Mutations in a nanobody directed at an archaeal thiamine-binding protein domain

The target is the thiamine-binding protein domain-containing protein of Candidatus Argoarchaeum ethanivorans.

Target sequence: MCVTLNVTAELQIVVLGTDDTSMSDFVAIAAATLEKLNINYQITPMGTAVEGSLDDILESVKAIHEAIVSTGAKRIVTHLTIDDRRDRPKGLDGKVASVKSKSH

Starting nanobody, numbered sequentially along the chain: EVQLVESGGGTVQPGGSLRLSCEVSGTDIRIFAKGWDRQAPGKQRELVATIFMGSYPIYADSVKGRFAISRDKDKNTVYLEMNNLKPEDTAVYYCDVFYRRKGSSTPAISWGQGTQVTVSS

Here is the predicted structure of the unmutated complex.
Amino acid sequence: MCVTLNVTAELQIVVLGTDDTSMSDFVAIAAATLEKLNINYQITPMGTAVEGSLDDILESVKAIHEAIVSTGAKRIVTHLTIDDRRDRPKGLDGKVASVKSKSH
Amino acid sequence: EVQLVESGGGTVQPGGSLRLSCEVSGTDIRIFAKGWDRQAPGKQRELVATIFMGSYPIYADSVKGRFAISRDKDKNTVYLEMNNLKPEDTAVYYCDVFYRRKGSSTPAISWGQGTQVTVSS
Repeated sequence: MCVTLNVTAELQIVVLGTDDTSMSDFVAIAAATLEKLNINYQITPMGTAVEGSLDDILESVKAIHEAIVSTGAKRIVTHLTIDDRRDRPKGLDGKVASVKSKSH
Repeated sequence: EVQLVESGGGTVQPGGSLRLSCEVSGTDIRIFAKGWDRQAPGKQRELVATIFMGSYPIYADSVKGRFAISRDKDKNTVYLEMNNLKPEDTAVYYCDVFYRRKGSSTPAISWGQGTQVTVSS
């Protein structure tokens, strides 16, 4: 049985060698890709916060690159910072996190 | 406002083919992606196929090799060629468009009303 754990990540994509109108298009393409792949995301002025399984996040970044390259872009710099937290503490810290989620 | 006019749905036998089309219209919009989602009864809406402004297509794994998405020269119409249809392809198919209005920084999505595709003997 495979247990899928969600990660959170910050995604920043910069396309080089294009004009300014092309950058707003690339941001929209990234958003469209995340939307179509059903990735939980929130666009911010400096990047995009995403949540999903590690596999889904990595596949979405790959799809974004392919979609951008198809427009004729020849250079993309991507920053992806992943918080892949698997160290579930079994002591007091783990119990505090559990209590906070239950008080919802 | 953006308008989507779908056509081509219907009932076919397994192994049959259908061609869906969707005419997208609107003033002062820039389209980034257009395509098709589907929703079967009791299931979540899922991607079928999307074509991005650079003509890059993506497909759901379940339809890859059987369905082909395309657009016309003027980019106003998107087509979905569906071949070798199976009972599991039965769903309402929604044309969709991801776009931005001129002067807006916020992208938006619009869907059509949906067209029923039924694959059964």

All structures and binding effects described here, however plausible, are predictions rather than measurements.

The first mutant changes Ser55 to Gly in the nanobody's CDR2, where the serine only grazes target Ser70. Predicted affinity increases, and Gly55 is carried forward. The glycine makes the same marginal contact, while binder Phe52 loses its packing against target Ile29. These contacts do not explain the gain, although glycine may ease the turn of the loop.

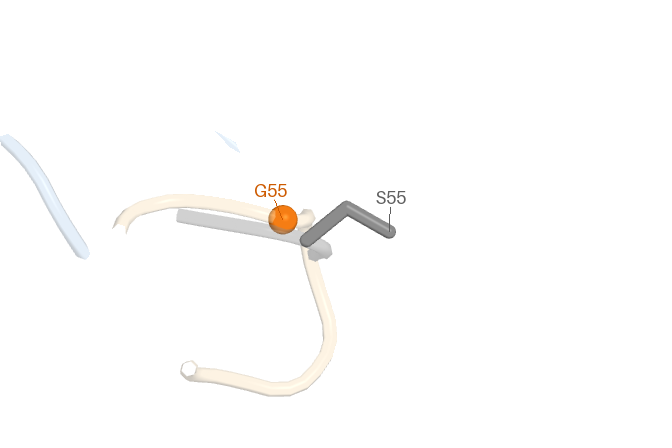
Ser55 to Gly, with the old side chain gray and the new orange; target residues, blue in close-ups, are too distant to appear here. In every panel, a dashed line is a polar contact in that particular model; the discussion ignores those that don't recur across predictions.

Thr50 to Leu replaces a CDR2 residue that lies against target Lys36 and hydrogen-bonds to it. The mutation is predicted to weaken binding, so threonine stays. Leucine still touches the lysine, and binder Phe52 trades target Ala32 for Ile29. The likely cost is the loss of a hydroxyl partner for the lysine's charged tip.

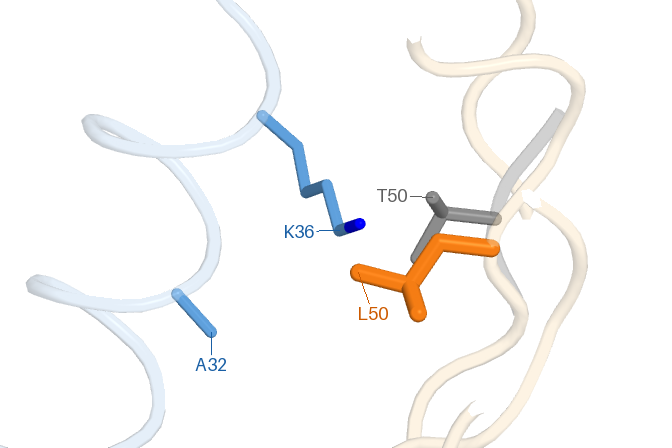
Thr50 to Leu, with target Ala32 and Lys36.

In CDR3, Phe98 to Leu exchanges a ring that covers target Ala32, Glu35 and Lys36. Predicted affinity decreases sharply. Leucine reaches Ala32 and Lys36 but not Glu35, and binder Met53 and Tyr56 lose contact with target Ile29 and Ala67, respectively. The smaller side chain probably covers this helical surface too poorly to keep the rest of the interface seated.

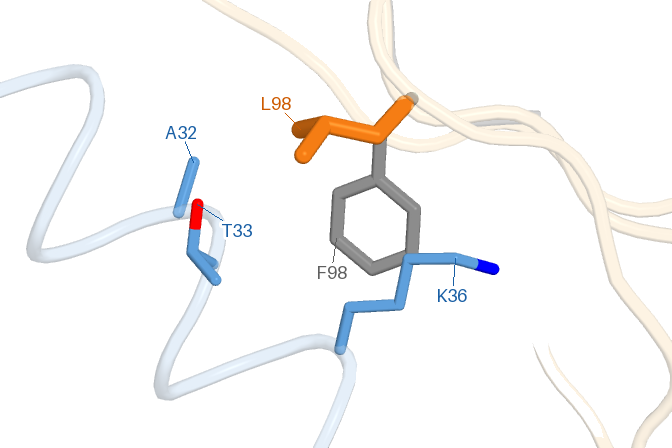
Phe98 to Leu, with target Ala32, Thr33 and Lys36 and the old binder overlaid on the new pose.

Gly54 to Glu alters a CDR2 position in faint contact with target Ser70 and Thr71. By the model, this mutant is far less likely to bind than the best design so far. It has no reliable placement on the target, so its contacts are unknown. The loop may need glycine's flexibility, or may lack room for a charged side chain.

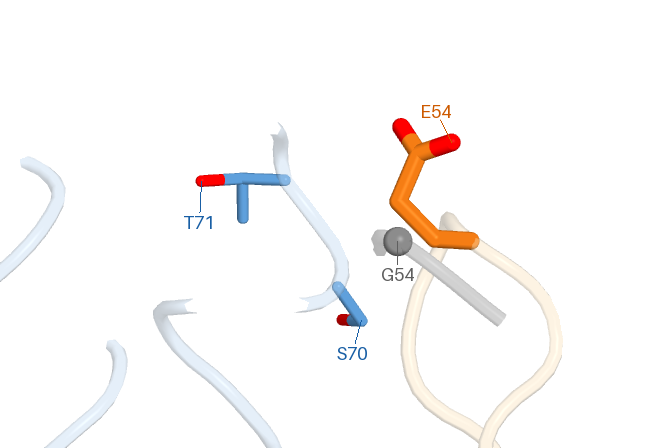
Gly54 to Glu, with target Ser70 and Thr71.

Tyr56 to Ile, also in CDR2, replaces a ring resting on target Glu66 and Ala67. The change is computed to be highly unfavorable, and no dependable complex emerges. A short, branched side chain presumably cannot reproduce the broad contact of the tyrosine.

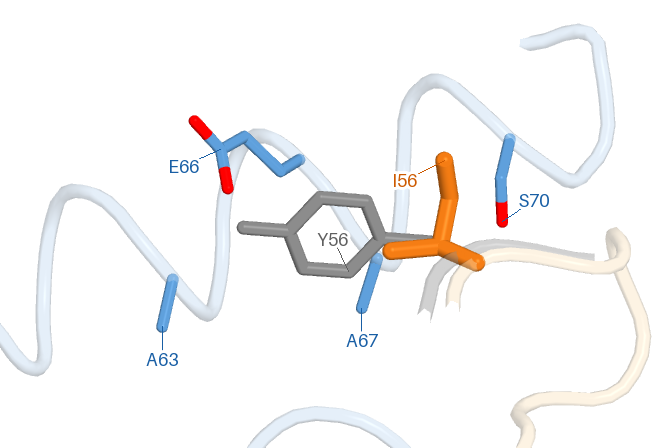
Tyr56 to Ile, with target Ala63, Glu66, Ala67 and Ser70.

The next mutant combines Gly54 to Gln, Tyr56 to Leu, Ile58 to Trp and Arg100 to His. Besides the Gly54 and Tyr56 contacts just described, binder Ile58 touches target Leu37, and Arg100 forms a salt bridge with target Asp25. The set is expected to reduce affinity greatly, and the binding mode becomes uncertain. This agrees with the single mutations at positions 54 and 56, but no one change can be blamed.

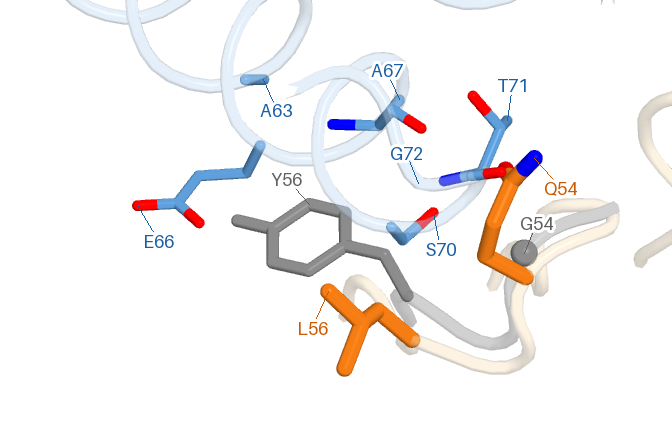
Tyr56 to Leu and Gly54 to Gln, overlaid on the earlier pose near target Glu66, Ala67, Ser70 and Thr71.

Phe32 to Tyr, Ala33 to Leu, Thr50 to Arg and Arg100 to Tyr are made together. In CDR1, Phe32 lies across target Asp25, Ala28 and Ile29, and Ala33 brushes target Ala32; Thr50 and Arg100 engage target Lys36 and Asp25, respectively. Predicted affinity falls steeply, with no well-defined complex. Placing arginine beside the target lysine and removing a salt bridge could both contribute.

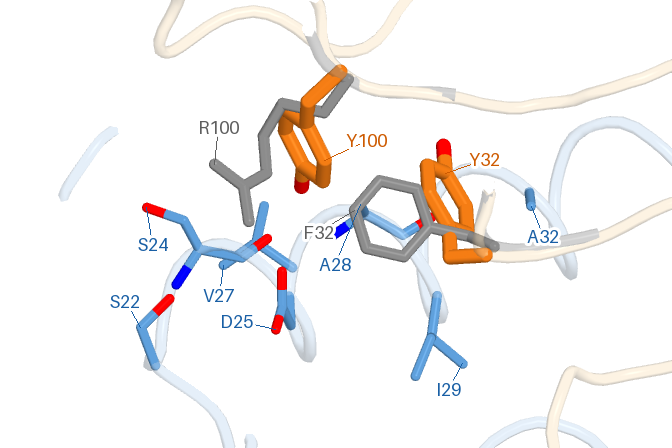
Phe32 to Tyr and Arg100 to Tyr, overlaid on the earlier pose near target Ser24, Asp25, Ala28 and Ile29.

Phe98 to Asp returns to the binder ring over target Ala32, Glu35 and Lys36. It is predicted to weaken binding, though less than leucine does, and Phe98 is retained. The aspartate gives up the ring's packing for a salt bridge with Lys36, while binder Asp37 loses its own bridge to that lysine. Binder Phe32 also exchanges target Asp25 for Ala32. The new charge pair seems to repay only part of what is lost.

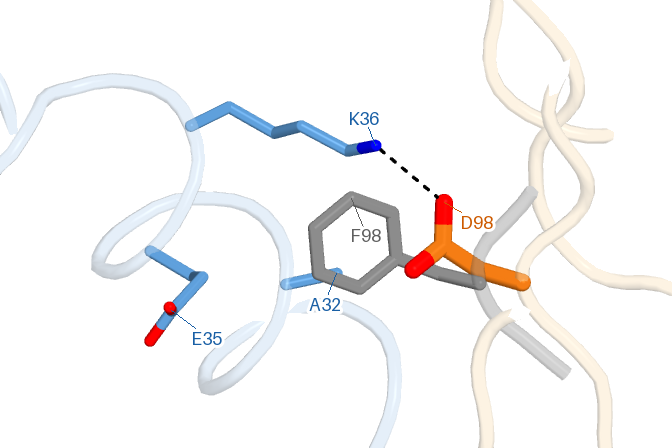
Phe98 to Asp, with target Ala32, Glu35 and Lys36.

Phe32 to Tyr is now made alone, adding a hydroxyl to the binder ring that meets target Asp25, Ala28 and Ile29. It is expected to enhance affinity, and this becomes the best design so far. Tyrosine stays against Asp25 and Ala28 and hydrogen-bonds to Asp25. That bond probably outweighs the loss of the Ile29 contact, of binder Asp37's bridge to target Lys36, and of binder Pro107's contact with target Ala28.

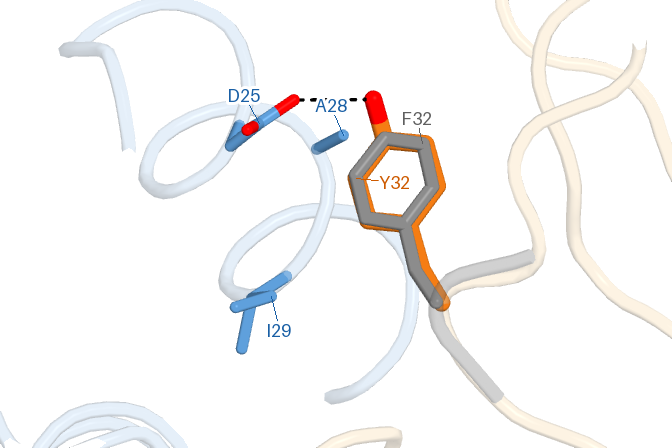
Phe32 to Tyr, with target Asp25, Ala28 and Ile29.

Ala33 to Tyr enlarges the neighboring CDR1 residue, which scarcely reaches target Ala32. The mutation is computed to be unfavorable and is set aside. The new ring lies against target Ala32 and Lys36, and binder Asp37 regains its salt bridge, so the contacts do not account for the decline.

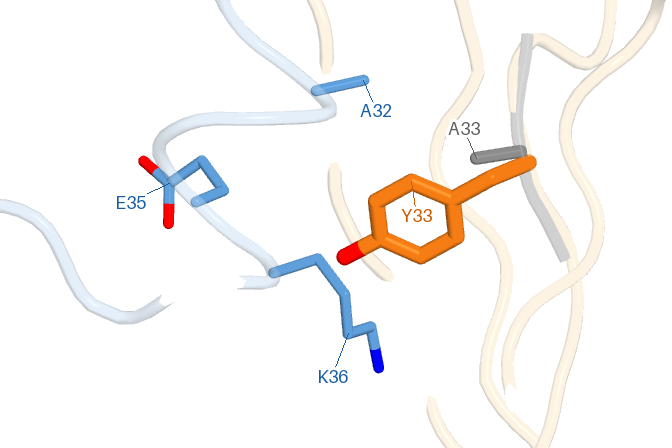
Ala33 to Tyr, with target Ala32, Glu35 and Lys36.

Another mutant carries Arg30 to Phe, Tyr32 to Gly, Tyr56 to Ile and Ile58 to Thr. Binder Arg30 and Tyr32 hold target Asp25 through a salt bridge and a hydrogen bond, while Tyr56 meets target Glu66 and Ala67, and Ile58 meets target Leu37. The model finds binding much less likely and cannot settle on an orientation. Contacts are probably stripped from both loops, and Tyr56 to Ile is already very costly alone.

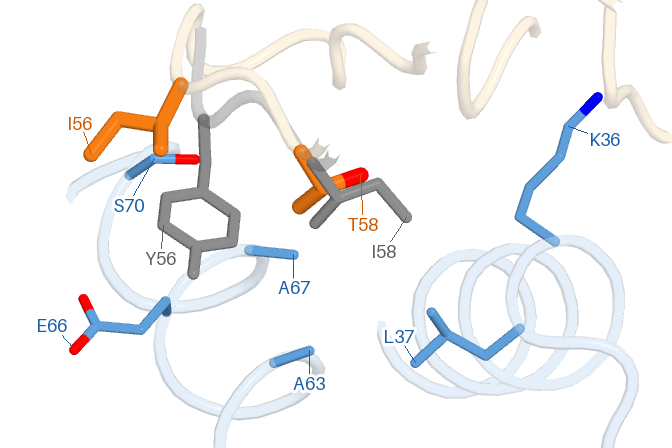
Tyr56 to Ile and Ile58 to Thr, overlaid on the earlier pose near target Lys36, Leu37, Glu66 and Ala67.

Tyr32 to Met, Gly54 to Asn, Ile58 to Val and Arg100 to His together alter two partners of target Asp25, the glycine beside target Ser70 and Thr71, and the isoleucine on target Leu37. A large decrease in predicted affinity follows. The complex is too uncertain to interpret, but weaker pairing with Asp25 and a less flexible CDR2 are possible causes.

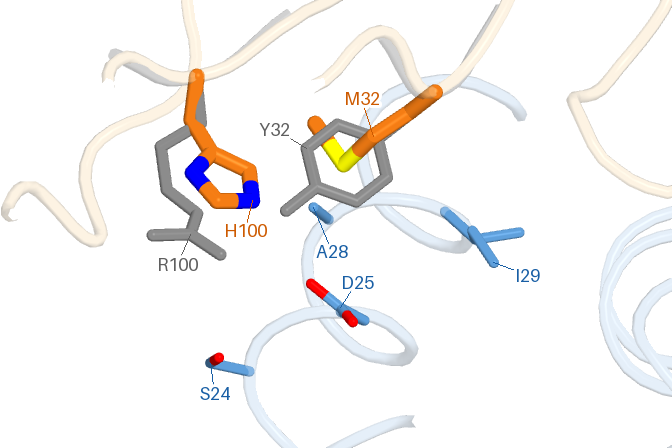
Tyr32 to Met and Arg100 to His, overlaid on the earlier pose near target Ser24, Asp25, Ala28 and Ile29.

Ala33 to Tyr is next combined with Met53 to Ile, Ile58 to Leu and Ile109 to Arg. Binder Met53 touches target Ile29 and Thr71, and Ile58 touches target Leu37; Ala33 and the CDR3 residue Ile109 only skim target Ala32 and Lys36, respectively. The combination is predicted to strengthen binding, and all four mutations are kept.

Arg109 lies along target Glu35, forming a salt bridge with its side chain and a hydrogen bond to its backbone, despite the nearby positive charge of target Lys36. Tyr33 covers target Ala32 and Lys36, Ile53 keeps only the Ile29 contact, and Leu58 stays on Leu37. In the binder framework, Trp36 gains a backbone hydrogen bond to Lys36, and Asp37 a salt bridge. The Glu35 pairing is an attractive explanation, but no mutant isolates it, and Tyr33 may be either helpful or merely tolerated here.

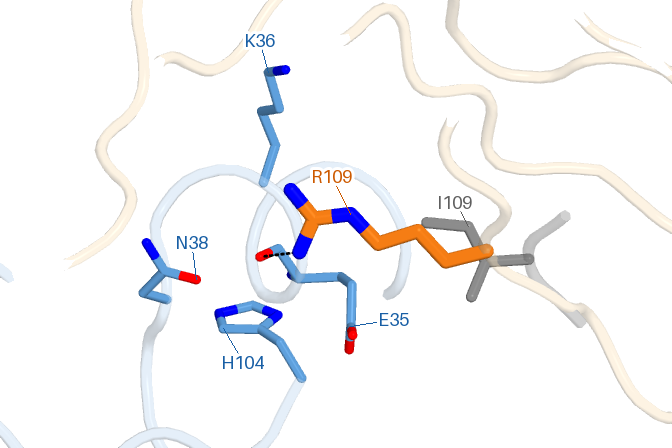
Ile109 to Arg, with target Glu35, Lys36, Asn38 and His104.

Asp96 to Tyr replaces a CDR3 carboxylate that forms a salt bridge with target Lys36. Affinity is expected to drop markedly from that of the best design so far, and no trustworthy arrangement is found. A bulky neutral ring would remove the charge pairing and might crowd the lysine.

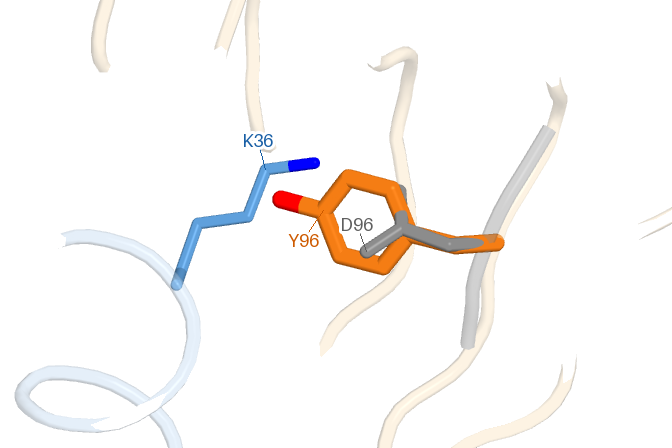
Asp96 to Tyr, overlaid on the earlier pose beside target Lys36.

Ile29 to Leu, Tyr33 to Phe, Tyr56 to Phe and Arg109 to Trp are introduced together. Binder Ile29 has no consistent target contact; Tyr33 meets target Ala32 and Lys36, Tyr56 meets target Glu66 and Ala67, and Arg109 pairs with target Glu35. This mutant is computed to be strongly unfavorable.

Leu29 still makes no steady contact and Phe33 keeps the same partners, but Phe56 loses Ala67. Trp109 rests on target Ala32, Glu35 and Lys36 without arginine's polar bonds. The nanobody shifts: Arg30 leaves target Asp25 and Tyr32 leaves target Ala28, both reaching target Thr71, while Thr50 hydrogen-bonds to Lys36. The lost salt bridges plausibly matter, although the mutations' effects cannot be separated.

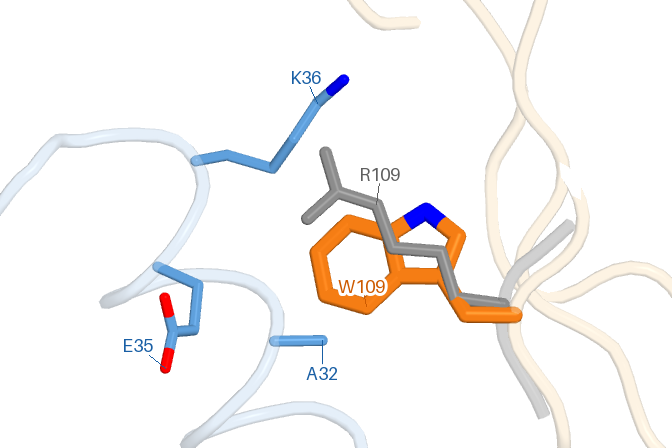
Arg109 to Trp, with target Ala32, Glu35 and Lys36 and the old binder overlaid on the new pose.

A further mutant combines Tyr32 to Lys, Phe52 to Val, Leu58 to Lys and Asp96 to Glu. Binder Tyr32 contacts target Asp25 and Ala28, Phe52 spans target Ala32, Thr33 and Ala67, Leu58 touches target Leu37, and Asp96 pairs with target Lys36. Binding is predicted to weaken greatly, and the model cannot place the nanobody with confidence. Shrinking a central ring and putting charges on partly nonpolar surfaces are likely contributors.

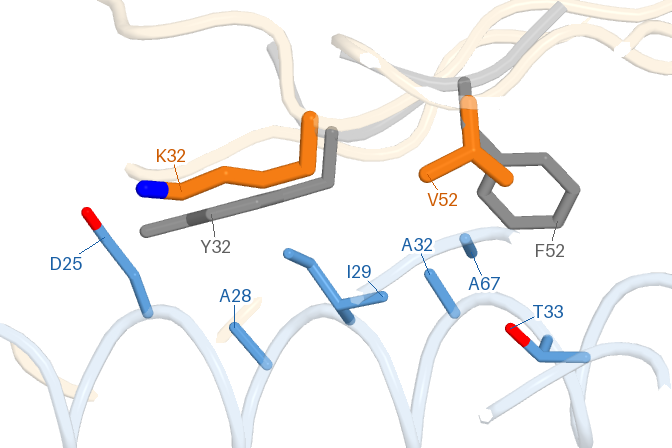
Tyr32 to Lys and Phe52 to Val, overlaid on the earlier pose near target Asp25, Ala28, Ala32, Thr33 and Ala67.

The best design overall carries Phe32 to Tyr, Ala33 to Tyr, Met53 to Ile, Ser55 to Gly, Ile58 to Leu and Ile109 to Arg. Its predicted affinity is far higher than that of the starting nanobody, and its interface is modelled with confidence.

Final sequence: EVQLVESGGGTVQPGGSLRLSCEVSGTDIRIYYKGWDRQAPGKQRELVATIFIGGYPLYADSVKGRFAISRDKDKNTVYLEMNNLKPEDTAVYYCDVFYRRKGSSTPARSWGQGTQVTVSS

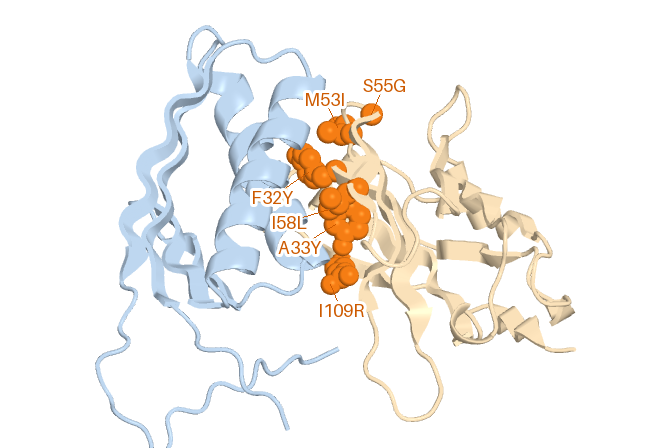
The final complex, with the target pale blue, the nanobody pale orange and side chains that differ from the start as orange spheres.

The predictions favor a binder that lays aromatic rings over the small residues of the target's helices and pairs with the charges around them. Binder Phe52, Tyr56 and Phe98 cover the surface around target Ala32 and Ala67, flanked by aliphatic residues at positions 53 and 58 against target Ile29 and Leu37. Target Asp25 is best served by binder Arg30 and a hydrogen-bonding Tyr32, and target Lys36 by the binder's acidic Asp37 and Asp96 with a small polar Thr50 alongside. Binder Arg109 complements target Glu35, although its support, like that for Tyr33, Ile53 and Leu58, comes only from a combined mutant. Glycine is preferred at binder positions 54 and 55.

The predictions disfavor nonaromatic replacements at binder positions 56 and 98, larger residues at 50 and 54, and loss of the acid at 96. Every combination that replaces binder Arg30 or Arg100 is also computed to bind much more weakly, so both are worth retaining, although neither is tested alone.